Variants of a minibinder against a pectinesterase inhibitor domain-containing protein

The target is a pectinesterase inhibitor domain-containing protein from core genistoids.

Target sequence: MKTFNSLSLILSLQILLFMFSTPSSHAKTFLPNDETLISFTCSRTPYPNLCVGSLILYPGSDRVDMWGLAEIMLDHILKIKANKALEKIQQLQKAGTGPNQGLDSCASKYNEILTIDIPKASAAFQKKDRKGAQDGANAAADKATSCETGFPNQLTLENTNMHGVAANAAAIIGRLHDRQ

Starting binder sequence: EYSPFEEAEESLKENAPYMSRDRLRRILKVLQDKYNTGKRGFFKEKPTEVDKPYVQKVEDLLEELLAQ

Predicted structure:
């Protein structure tokens, strides 16, 4: 029987299509020295030691690329610093003997960082909108600076950390190469 | 007057339960190399005198965790 049947041709085309359906070019490479990637990434940020200290101490940072480092910054590090600042603010509010306009303004700004700026940056980042992600991070950095300016010398550690991690996140995002 | 490492010990305490021992050893090596020799060529900024006590606390905690 010498039939060139459609089934044989279809199988050949499916095998060919399957072979052109390349394994993702995103197949995970062997991780480089993760300290090297973190060090390299952080050397290009405004606050390199804060960047290293934040990322190197975060679980899983040794197993991601630079996109993953940016994601850790936006989804975790920024929230951690904002929440620590807000916790300190709330402690000072409870310890006080009455309303404090500067402290209450800082509480409002950190609430906006947590509920507006970080969610905006994270959502934009997930859509590969690097500019939108940078805008959200920079807004958070600006609010931390505004808290320090409007209520000086009371939350300086918290504001410096918040500004620093947000500015670092924006810098990392700005250096990302397209994955696709 | 400010050190980027001021919260590092607290961060390590919170995060260490989710890290492997091999990861903790690598972090300790990075910190020791950065302080003692500067042989890690990618760090652009070395710990300052203000940083030293905070980095030492993190190294001490890492050594304690690795001794367990």
């Amino acid at each position: 029987m010498k039939t060139f049947n459609s089934l044989s041709l279809i199988l050949s085309l499916q095998i060919l299509l399957f072979m052109f359906s390349t394994p993702s070019s995103h197949a995970k490479t062997f991780l480089p020295n993760d300290e090297t990637l973190i060090s390299f990434t952080c050397s290009r940020t405004p606050y390199p030691n804060l960047c290293v200290g934040s990322l190197i101490l975060y679980p899983g940072s040794d197993r991601v690329d630079m996109w993953g480092l940016a994601e850790i910054m936006l989804d975790h590090i920024l929230k951690i610093k904002a929440n620590k600042a807000l916790e300190k603010i709330q402690q000072l509010q409870k310890a006080g003997t009455g309303p404090n306009q500067g402290l209450d303004s800082c509480a409002s700004k950190y609430n906006e960082i947590l509920t507006i700026d970080i969610p905006k940056a994270s959502a934009a980042f997930q859509k590969k909108d690097r500019k939108g992600a940078q805008d959200g991070a920079n807004a958070a950095a600006d609010k931390a600076t505004s808290c320090e300016t409007g209520f000086p010398n009371q939350l300086t550690l918290e504001n410096t950390n918040m500004h620093g991690v947000a500015a670092n996140a924006a810098a990392i995002i700005g250096r990302l190469h397209d994955r696709q | 007057e400010y050190s980027p490492f001021e919260e590092a010990e607290e961060s390590l305490k919170e995060n260490a339960p989710y890290m492997s021992r091999d990861r903790l050893r690598r972090i300790l090596k990075v910190l020791q190399d950065k302080y003692n020799t500067g042989k890690r060529g990618f760090f652009k900024e070395k710990p300052t005198e203000v940083d030293k006590p905070y980095v030492q606390k993190v190294e001490d905690l890492l050594e304690e965790l690795l001794a367990q």

All structures here, and all judgments of whether binding rises, falls or holds, are computed rather than measured.

1. The binder's loop residue Met19 rests against the target's Leu57, Tyr58 and Pro59. Which way does predicted affinity move with Met19 to Val?

Result: Sharply downward. The variant cannot be placed reliably on the target. Valine is short and branches next to the backbone, so it may fail to reach this hydrophobic patch.

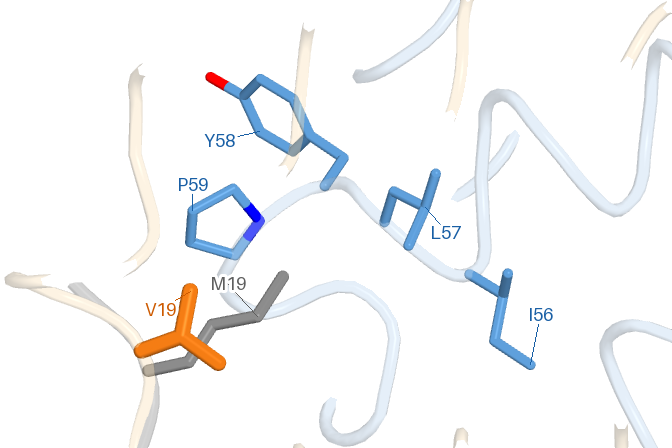
Met19 to Val, overlaid on the earlier pose, with the old side chain gray, the new one orange and target residues Ile56 through Pro59 blue. The close-ups each come from a single predicted structure, whose polar contacts are dashed; the discussion ignores those that don't recur across predictions.

2. The binder's loop residue Phe42 touches target Ser39 and hydrogen bonds to it through its own backbone. Does Phe42 to Asn hurt or help predicted binding?

Result: It hurts, and the binding geometry becomes uncertain. Asparagine offers the same backbone groups, which suggests that the large nonpolar ring itself matters.

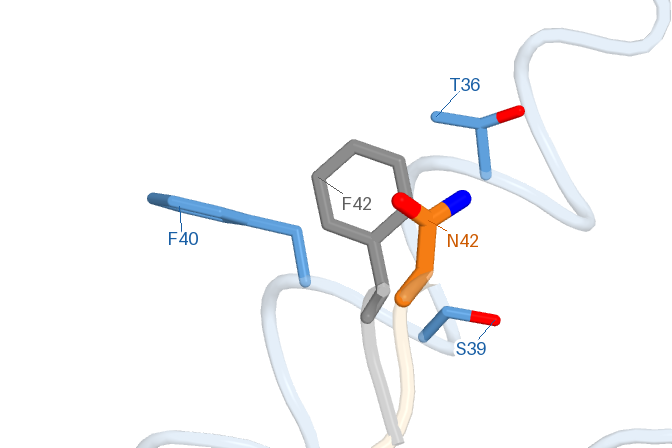
Phe42 to Asn beside target Thr36, Ser39 and Phe40.

3. If the best design so far acquires Met19 to Arg, at its contact with target Leu57, Tyr58 and Pro59, where is binding expected to go?

Result: Far downward, most likely. No dependable bound arrangement emerges. Arginine has ample length, but its charge probably suits this largely nonpolar patch poorly.

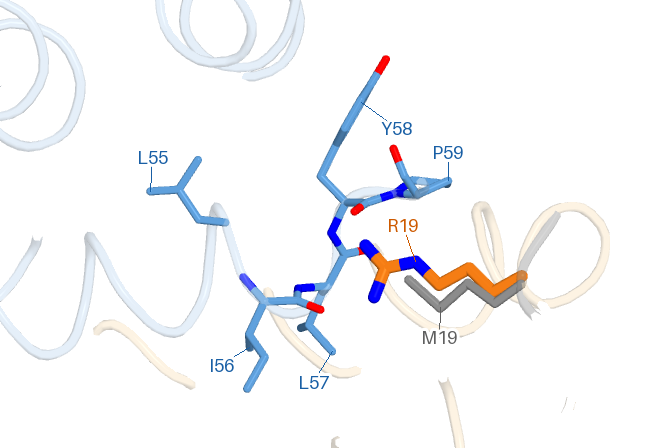
Met19 to Arg, overlaid on the earlier pose, with target Leu55 through Pro59.

4. Is the variant with Phe42 to Ser, at the binder's contact with target Ser39, predicted to bind more poorly than the best design so far?

Result: Yes, more poorly, and its position on the target is unresolved. As with asparagine, a small polar group seems unable to replace the ring's packing surface.

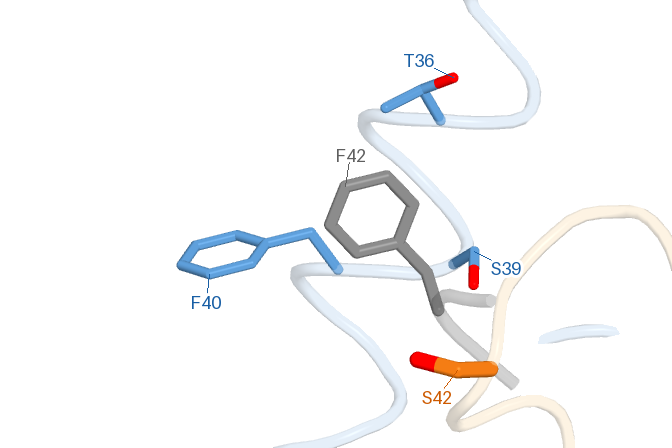
Phe42 to Ser, overlaid on the earlier pose, with target Thr36, Ser39 and Phe40.

5. In the same binder loop, Phe43 lies against target Val52. Is the modelled effect of Phe43 to Gln on affinity enhancing, neutral or detrimental?

Result: Detrimental. Gln43 finds no lasting partner, and the binder's Phe42 and Lys44 let go of target Ser39 and Ser43, respectively. Binder Asp51 gains a hydrogen bond to target Asn49, but losing a hydrophobic anchor appears to loosen the whole loop.

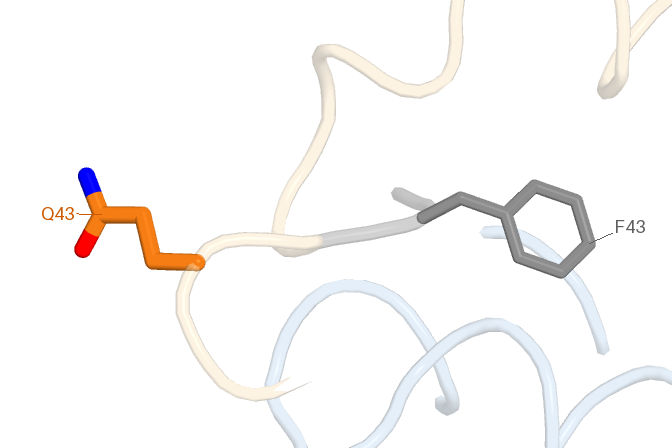
Phe43 to Gln, with the old binder overlaid on the new pose and no target residue near enough to draw.

6. Binder Met19 meets target Leu57, Tyr58 and Pro59, while the binder's loop residue Glu45 touches target Asn49. Which way does predicted affinity move with Met19 to Phe plus Glu45 to Tyr?

Result: Downward. The modelled complex is too uncertain to show contacts. A rigid ring may fit badly at either site, and the two effects cannot be separated.

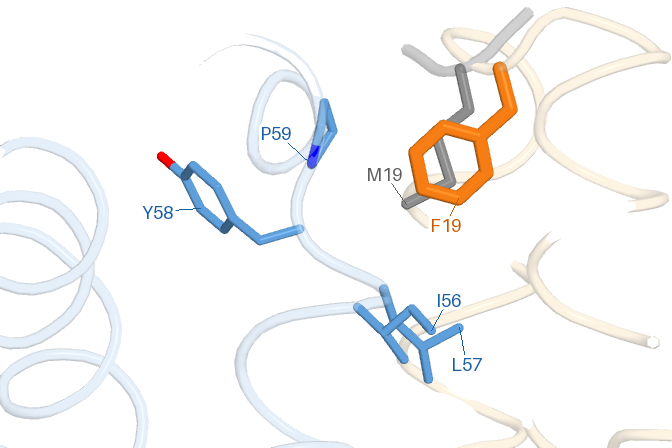
Met19 to Phe beside target Ile56 through Pro59.

7. Arg23, in the binder's second helix, forms a salt bridge with target Glu35, hydrogen bonds to target Ser61 and the Ile56 backbone, and leans on target Ile56 and Asp62. Does Arg23 to Glu hurt or help computed binding?

Result: It hurts badly, leaving no trustworthy placement. The reversal probably sets a negative charge against the target's acidic Glu35 and Asp62, and it removes arginine's hydrogen bond donors.

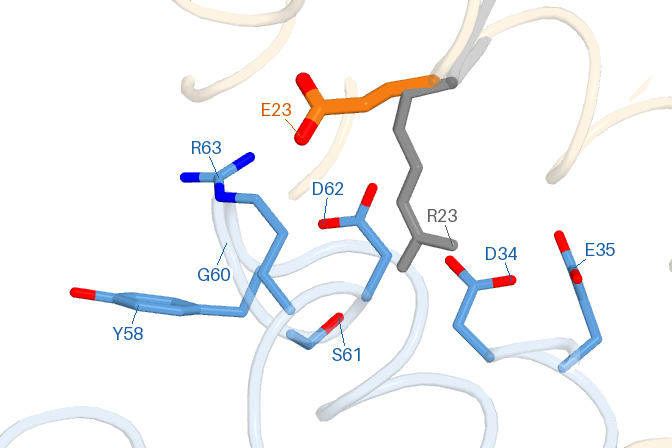
Arg23 to Glu, overlaid on the earlier pose, with target residues including Glu35, Ser61 and Asp62.

8. Glu7, in the binder's first helix, pairs with target Lys81 and touches Lys84, while binder Phe42 holds target Ser39. If the best design so far acquires Glu7 to Asp and Phe42 to Gly, where is binding expected to go?

Result: Downward, most likely. Asp7 keeps the salt bridge but leaves target Lys84, Gly42 makes no stable contact, and binder Arg23 stops leaning on target Ile56. Losing the ring fits the earlier results at position 42, though either mutation could contribute.

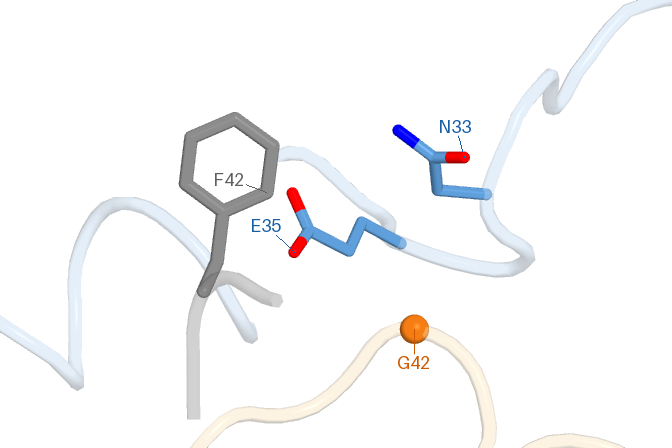
Phe42 to Gly, with the old binder overlaid on the new pose, near target Asn33 and Glu35.

9. Lys34 in the binder's second helix grazes target Asn49, its loop residue Arg40 has no regular partner, and its Phe43 meets target Val52. Is the variant with Lys34 to Phe, Arg40 to Phe and Phe43 to Val predicted to be a poorer binder?

Result: No, a far better one, and it becomes the best design so far. Phe40 takes over target Val52, Val43 settles against target Ser39, Cys42, Ser43 and Pro48, and Phe34 still only grazes target Asn49. Binder Tyr2 trades target Thr156 for Thr160 and a hydrogen bond to Asn161, while binder Arg23 and Lys44 lose their packing against target Ile56 and Ser43. Broader nonpolar coverage by the loop may explain the gain, but no single mutation can be credited.

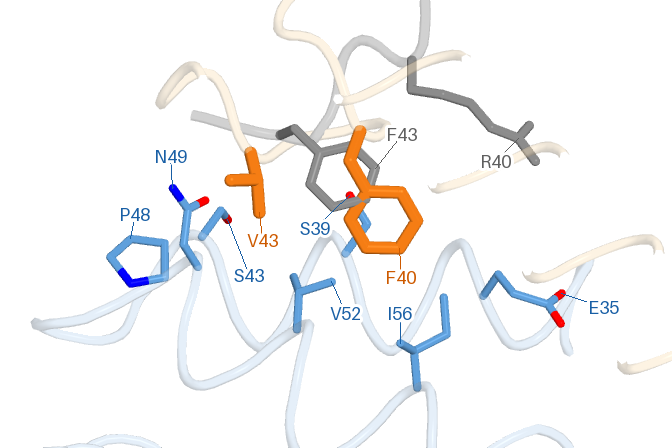
Phe43 to Val and Arg40 to Phe, with target residues including Ser39, Ser43, Pro48 and Val52.

10. The binder's loop residue Gly41 only brushes target Ser39. Is the computed effect of Gly41 to Leu on affinity enhancing, neutral or detrimental?

Result: Strongly detrimental. Leu41 gains packing against target Thr36 and Ser39, so the contacts do not explain the loss.

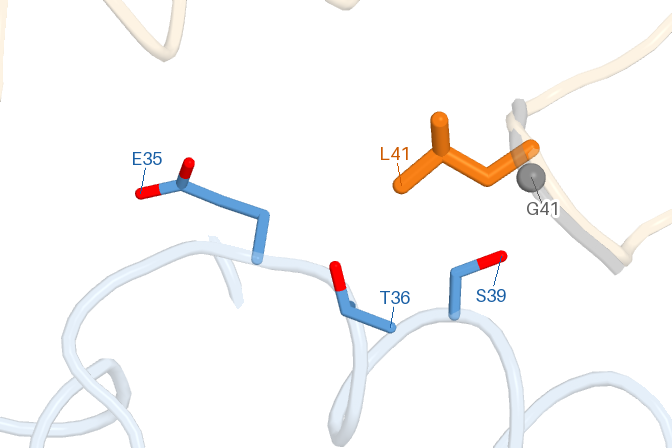
Gly41 to Leu beside target Glu35, Thr36 and Ser39.

11. Phe5, in the binder's opening loop, rests on target Asn49. Which way does predicted affinity move with Phe5 to Asp?

Result: Steeply downward, although Asp5 forms a salt bridge with target Lys81. Binder Pro4 loses target Asn49 and Leu50, binder Tyr2 moves from target Leu157 to Tyr47 and Leu50, and binder Glu6 approaches the like-charged target Glu158. The ring probably keeps this segment seated in a way that a charge pair cannot.

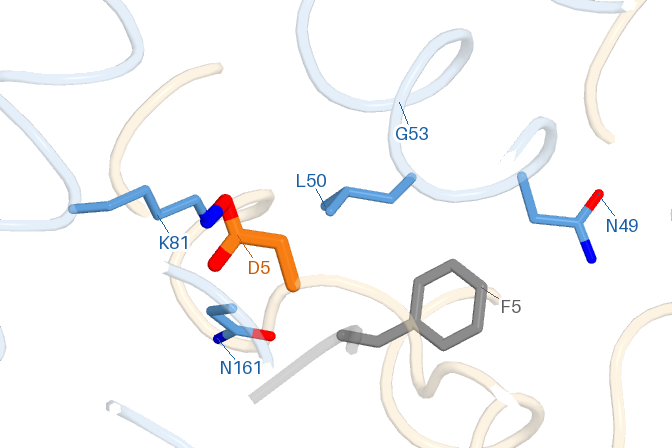
Phe5 to Asp, with target residues including Asn49, Leu50 and Lys81.

12. Glu10, in the binder's first helix, forms a salt bridge with target Lys84, and the binder's loop residue Lys46 skims target Asn49. Does Glu10 to Arg with Lys46 to Arg hurt or help predicted binding?

Result: It hurts greatly. Arg10 puts a positive charge beside target Lys84, while Arg46 keeps the same faint contact. Turning attraction into repulsion is the likelier cause, though neither mutation is tested alone.

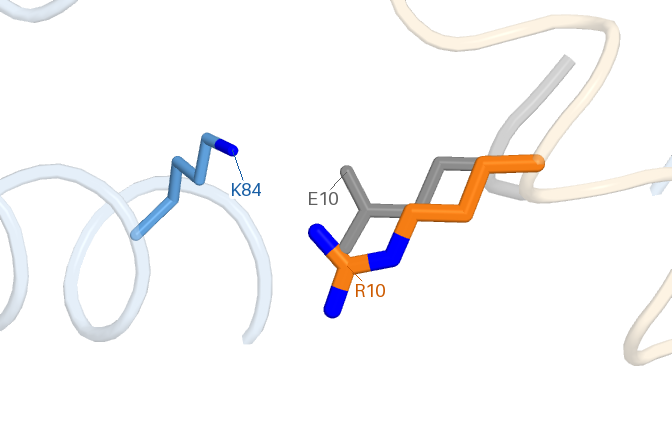
Glu10 to Arg beside target Lys84.

13. Asn15, in the binder's first helix, hydrogen bonds to the backbone of target Leu57 and touches Pro59, while binder Phe40 covers target Val52. If the best design so far acquires Asn15 to Met and Phe40 to Lys, where is binding expected to go?

Result: Far downward, most likely, with no clear docking arrangement. Methionine cannot donate asparagine's hydrogen bond, and lysine brings charge to a nonpolar contact. Either or both may be responsible.

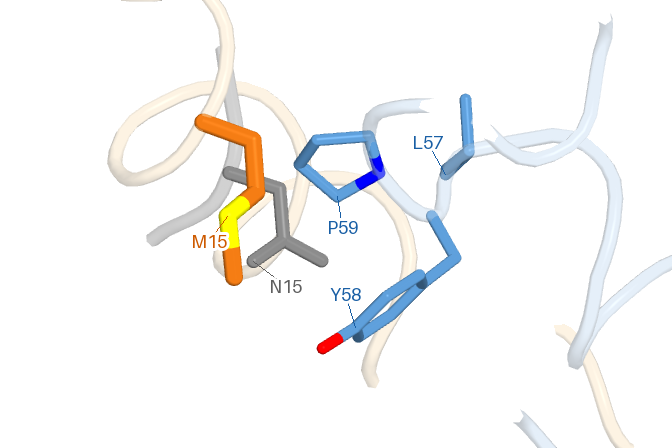
Asn15 to Met beside target Leu57, Tyr58 and Pro59.

14. Glu6, in the binder's first helix, touches target Leu157, and binder Met19 spans target Leu57, Tyr58 and Pro59. Is the variant with Glu6 to Ala and Met19 to Leu predicted to be a poorer binder?

Result: No, a better one, and both mutations are carried forward. Ala6 retains target Leu157, while Leu19 contacts only target Pro59. Binder Glu45 gains a hydrogen bond to target Asn49, and binder Ser11 loses touch with target Leu57. Alanine may suit its nonpolar neighbor better than glutamate, and leucine may preserve hydrophobic reach that valine lacks, but their separate contributions are unknown.

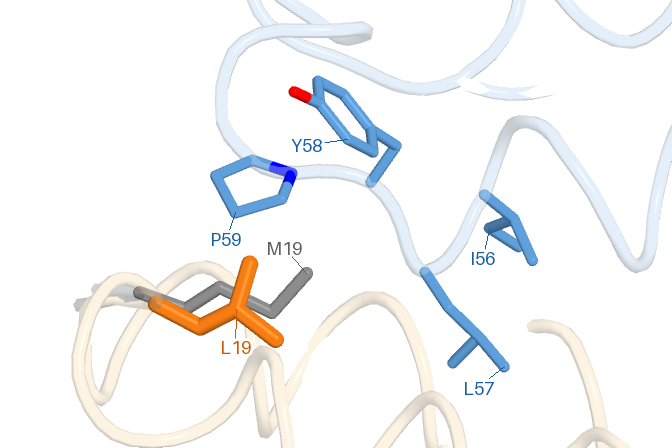
Met19 to Leu beside target Ile56 through Pro59.

15. Binder Gly41 still makes only glancing contact with target Ser39. Is the modelled effect of Gly41 to Lys on affinity enhancing, neutral or detrimental?

Result: Enhancing, and the mutation is kept. The backbone hydrogen bond to target Ser39 passes from binder Phe42 to Lys41. Binder Phe40 now reaches target Asn49, whose backbone hydrogen bonds with binder Glu45, while binder Val43 releases target Ser39 and Cys42. The loop seems to reseat, perhaps because flexible, charged lysine suits this polar edge better than branched, nonpolar leucine.

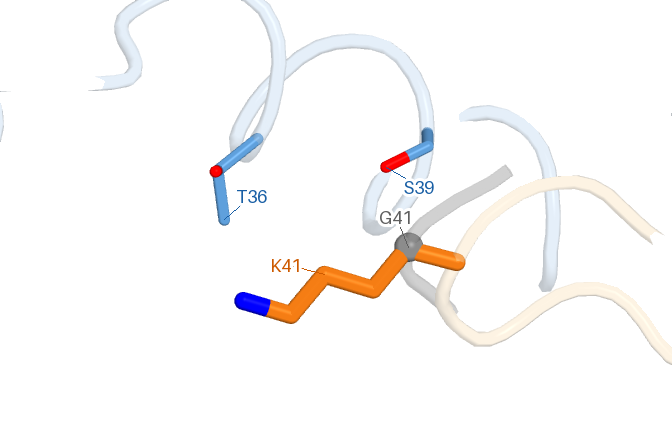
Gly41 to Lys beside target Thr36 and Ser39.

16. Arg26, in the binder's second helix, forms salt bridges with target Glu35 and Asp62, and binder Val43 sits against target Ser43 and Pro48. Which way does predicted affinity move with Arg26 to Tyr and Val43 to Leu?

Result: Far downward, and the binder shifts position. Tyr26 has no persistent contact, and Leu43 only skims valine's former partners. Target Glu35 also loses binder Arg23 and Val30, and binder Phe40 leaves target Asn49. A broken charge network is a plausible cause, though the larger leucine may contribute.

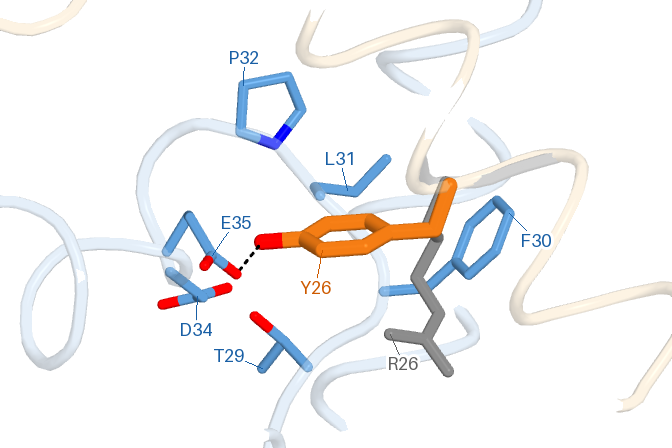
Arg26 to Tyr, with the old binder overlaid on the new pose, near target residues including Pro32, Asp34 and Glu35.

17. Ile27, in the binder's second helix, nestles against target Ile56 and Leu57. Does Ile27 to Arg hurt or help computed binding?

Result: It hurts severely, and no reliable complex is predicted. A long, charged side chain probably cannot be buried against these hydrophobic residues.

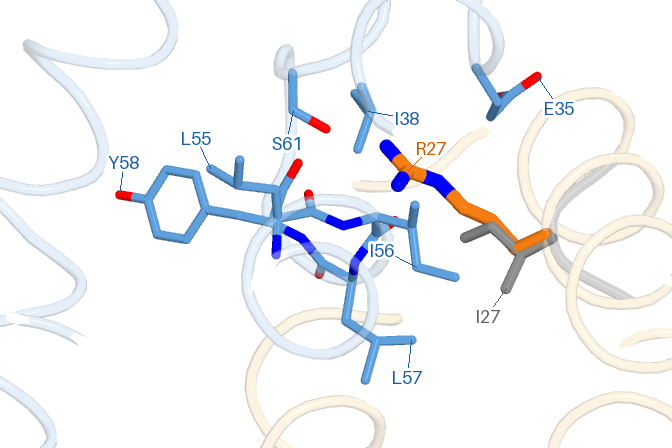
Ile27 to Arg, overlaid on the earlier pose, with target residues including Ile56 and Leu57.

18. Pro53, in the binder's third helix, makes no sustained contact with the target. If the best design so far acquires Pro53 to Ala, where is binding expected to go?

Result: Probably nowhere; it stays about level, and the mutation is not kept. Ala53 also stays clear of the target, which likely explains the tolerance, although binder Ile27 loses its contact with target Leu57.

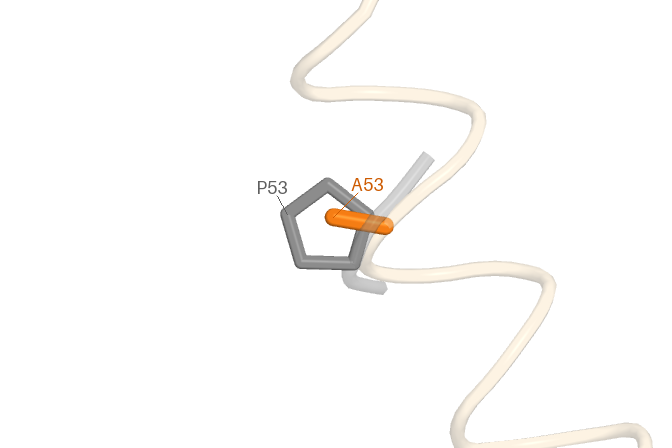
Pro53 to Ala, with no target residue near enough to draw.

The best design overall is variant 15, which is predicted to bind far better than the start and has a confidently modelled interface. It carries Glu6 to Ala, Met19 to Leu, Lys34 to Phe, Arg40 to Phe, Gly41 to Lys and Phe43 to Val.

Final binder sequence: EYSPFAEAEESLKENAPYLSRDRLRRILKVLQDFYNTGKFKFVKEKPTEVDKPYVQKVEDLLEELLAQ

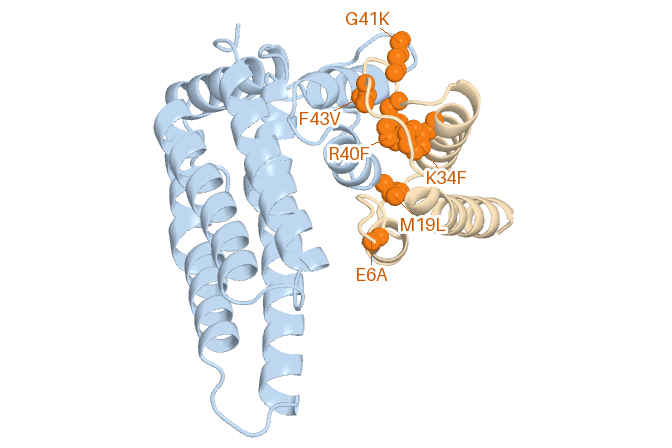
The whole final complex, with the target pale blue, the binder pale orange and the side chains that differ from the start as orange spheres.

What does this target want from a binder? The predictions favor complementary charges at two sites. Binder Arg23 and Arg26 face the target's acidic Glu35 and Asp62, while binder Glu7, Glu10 and Glu14 face the target's basic Lys81 and Lys84.

Along the target's Ile56 to Pro59 stretch, they favor a hydrophobic binder residue at 27 and a medium-sized nonpolar one, leucine or methionine, at 19, with binder Asn15 bonding to the target backbone. In the binder's later loop, they favor Phe40 over target Asn49 and Val52, Phe42 against target Thr36, Ser39 and Phe40, compact Val43 against target Ser43 and Pro48, and lysine at 41. Near the binder's N terminus, the favored design keeps Phe5 on target Asn49 and places small Ala6 by target Leu157. Several of these preferences rest on mutations tested only in combination.

The predictions argue against reversing or removing the paired charges, putting charge at binder positions 5, 19 or 27, shortening 19 to valine, placing leucine at 41, or making 42 or 43 polar. They favor new contacts only where the surrounding interface stays well seated.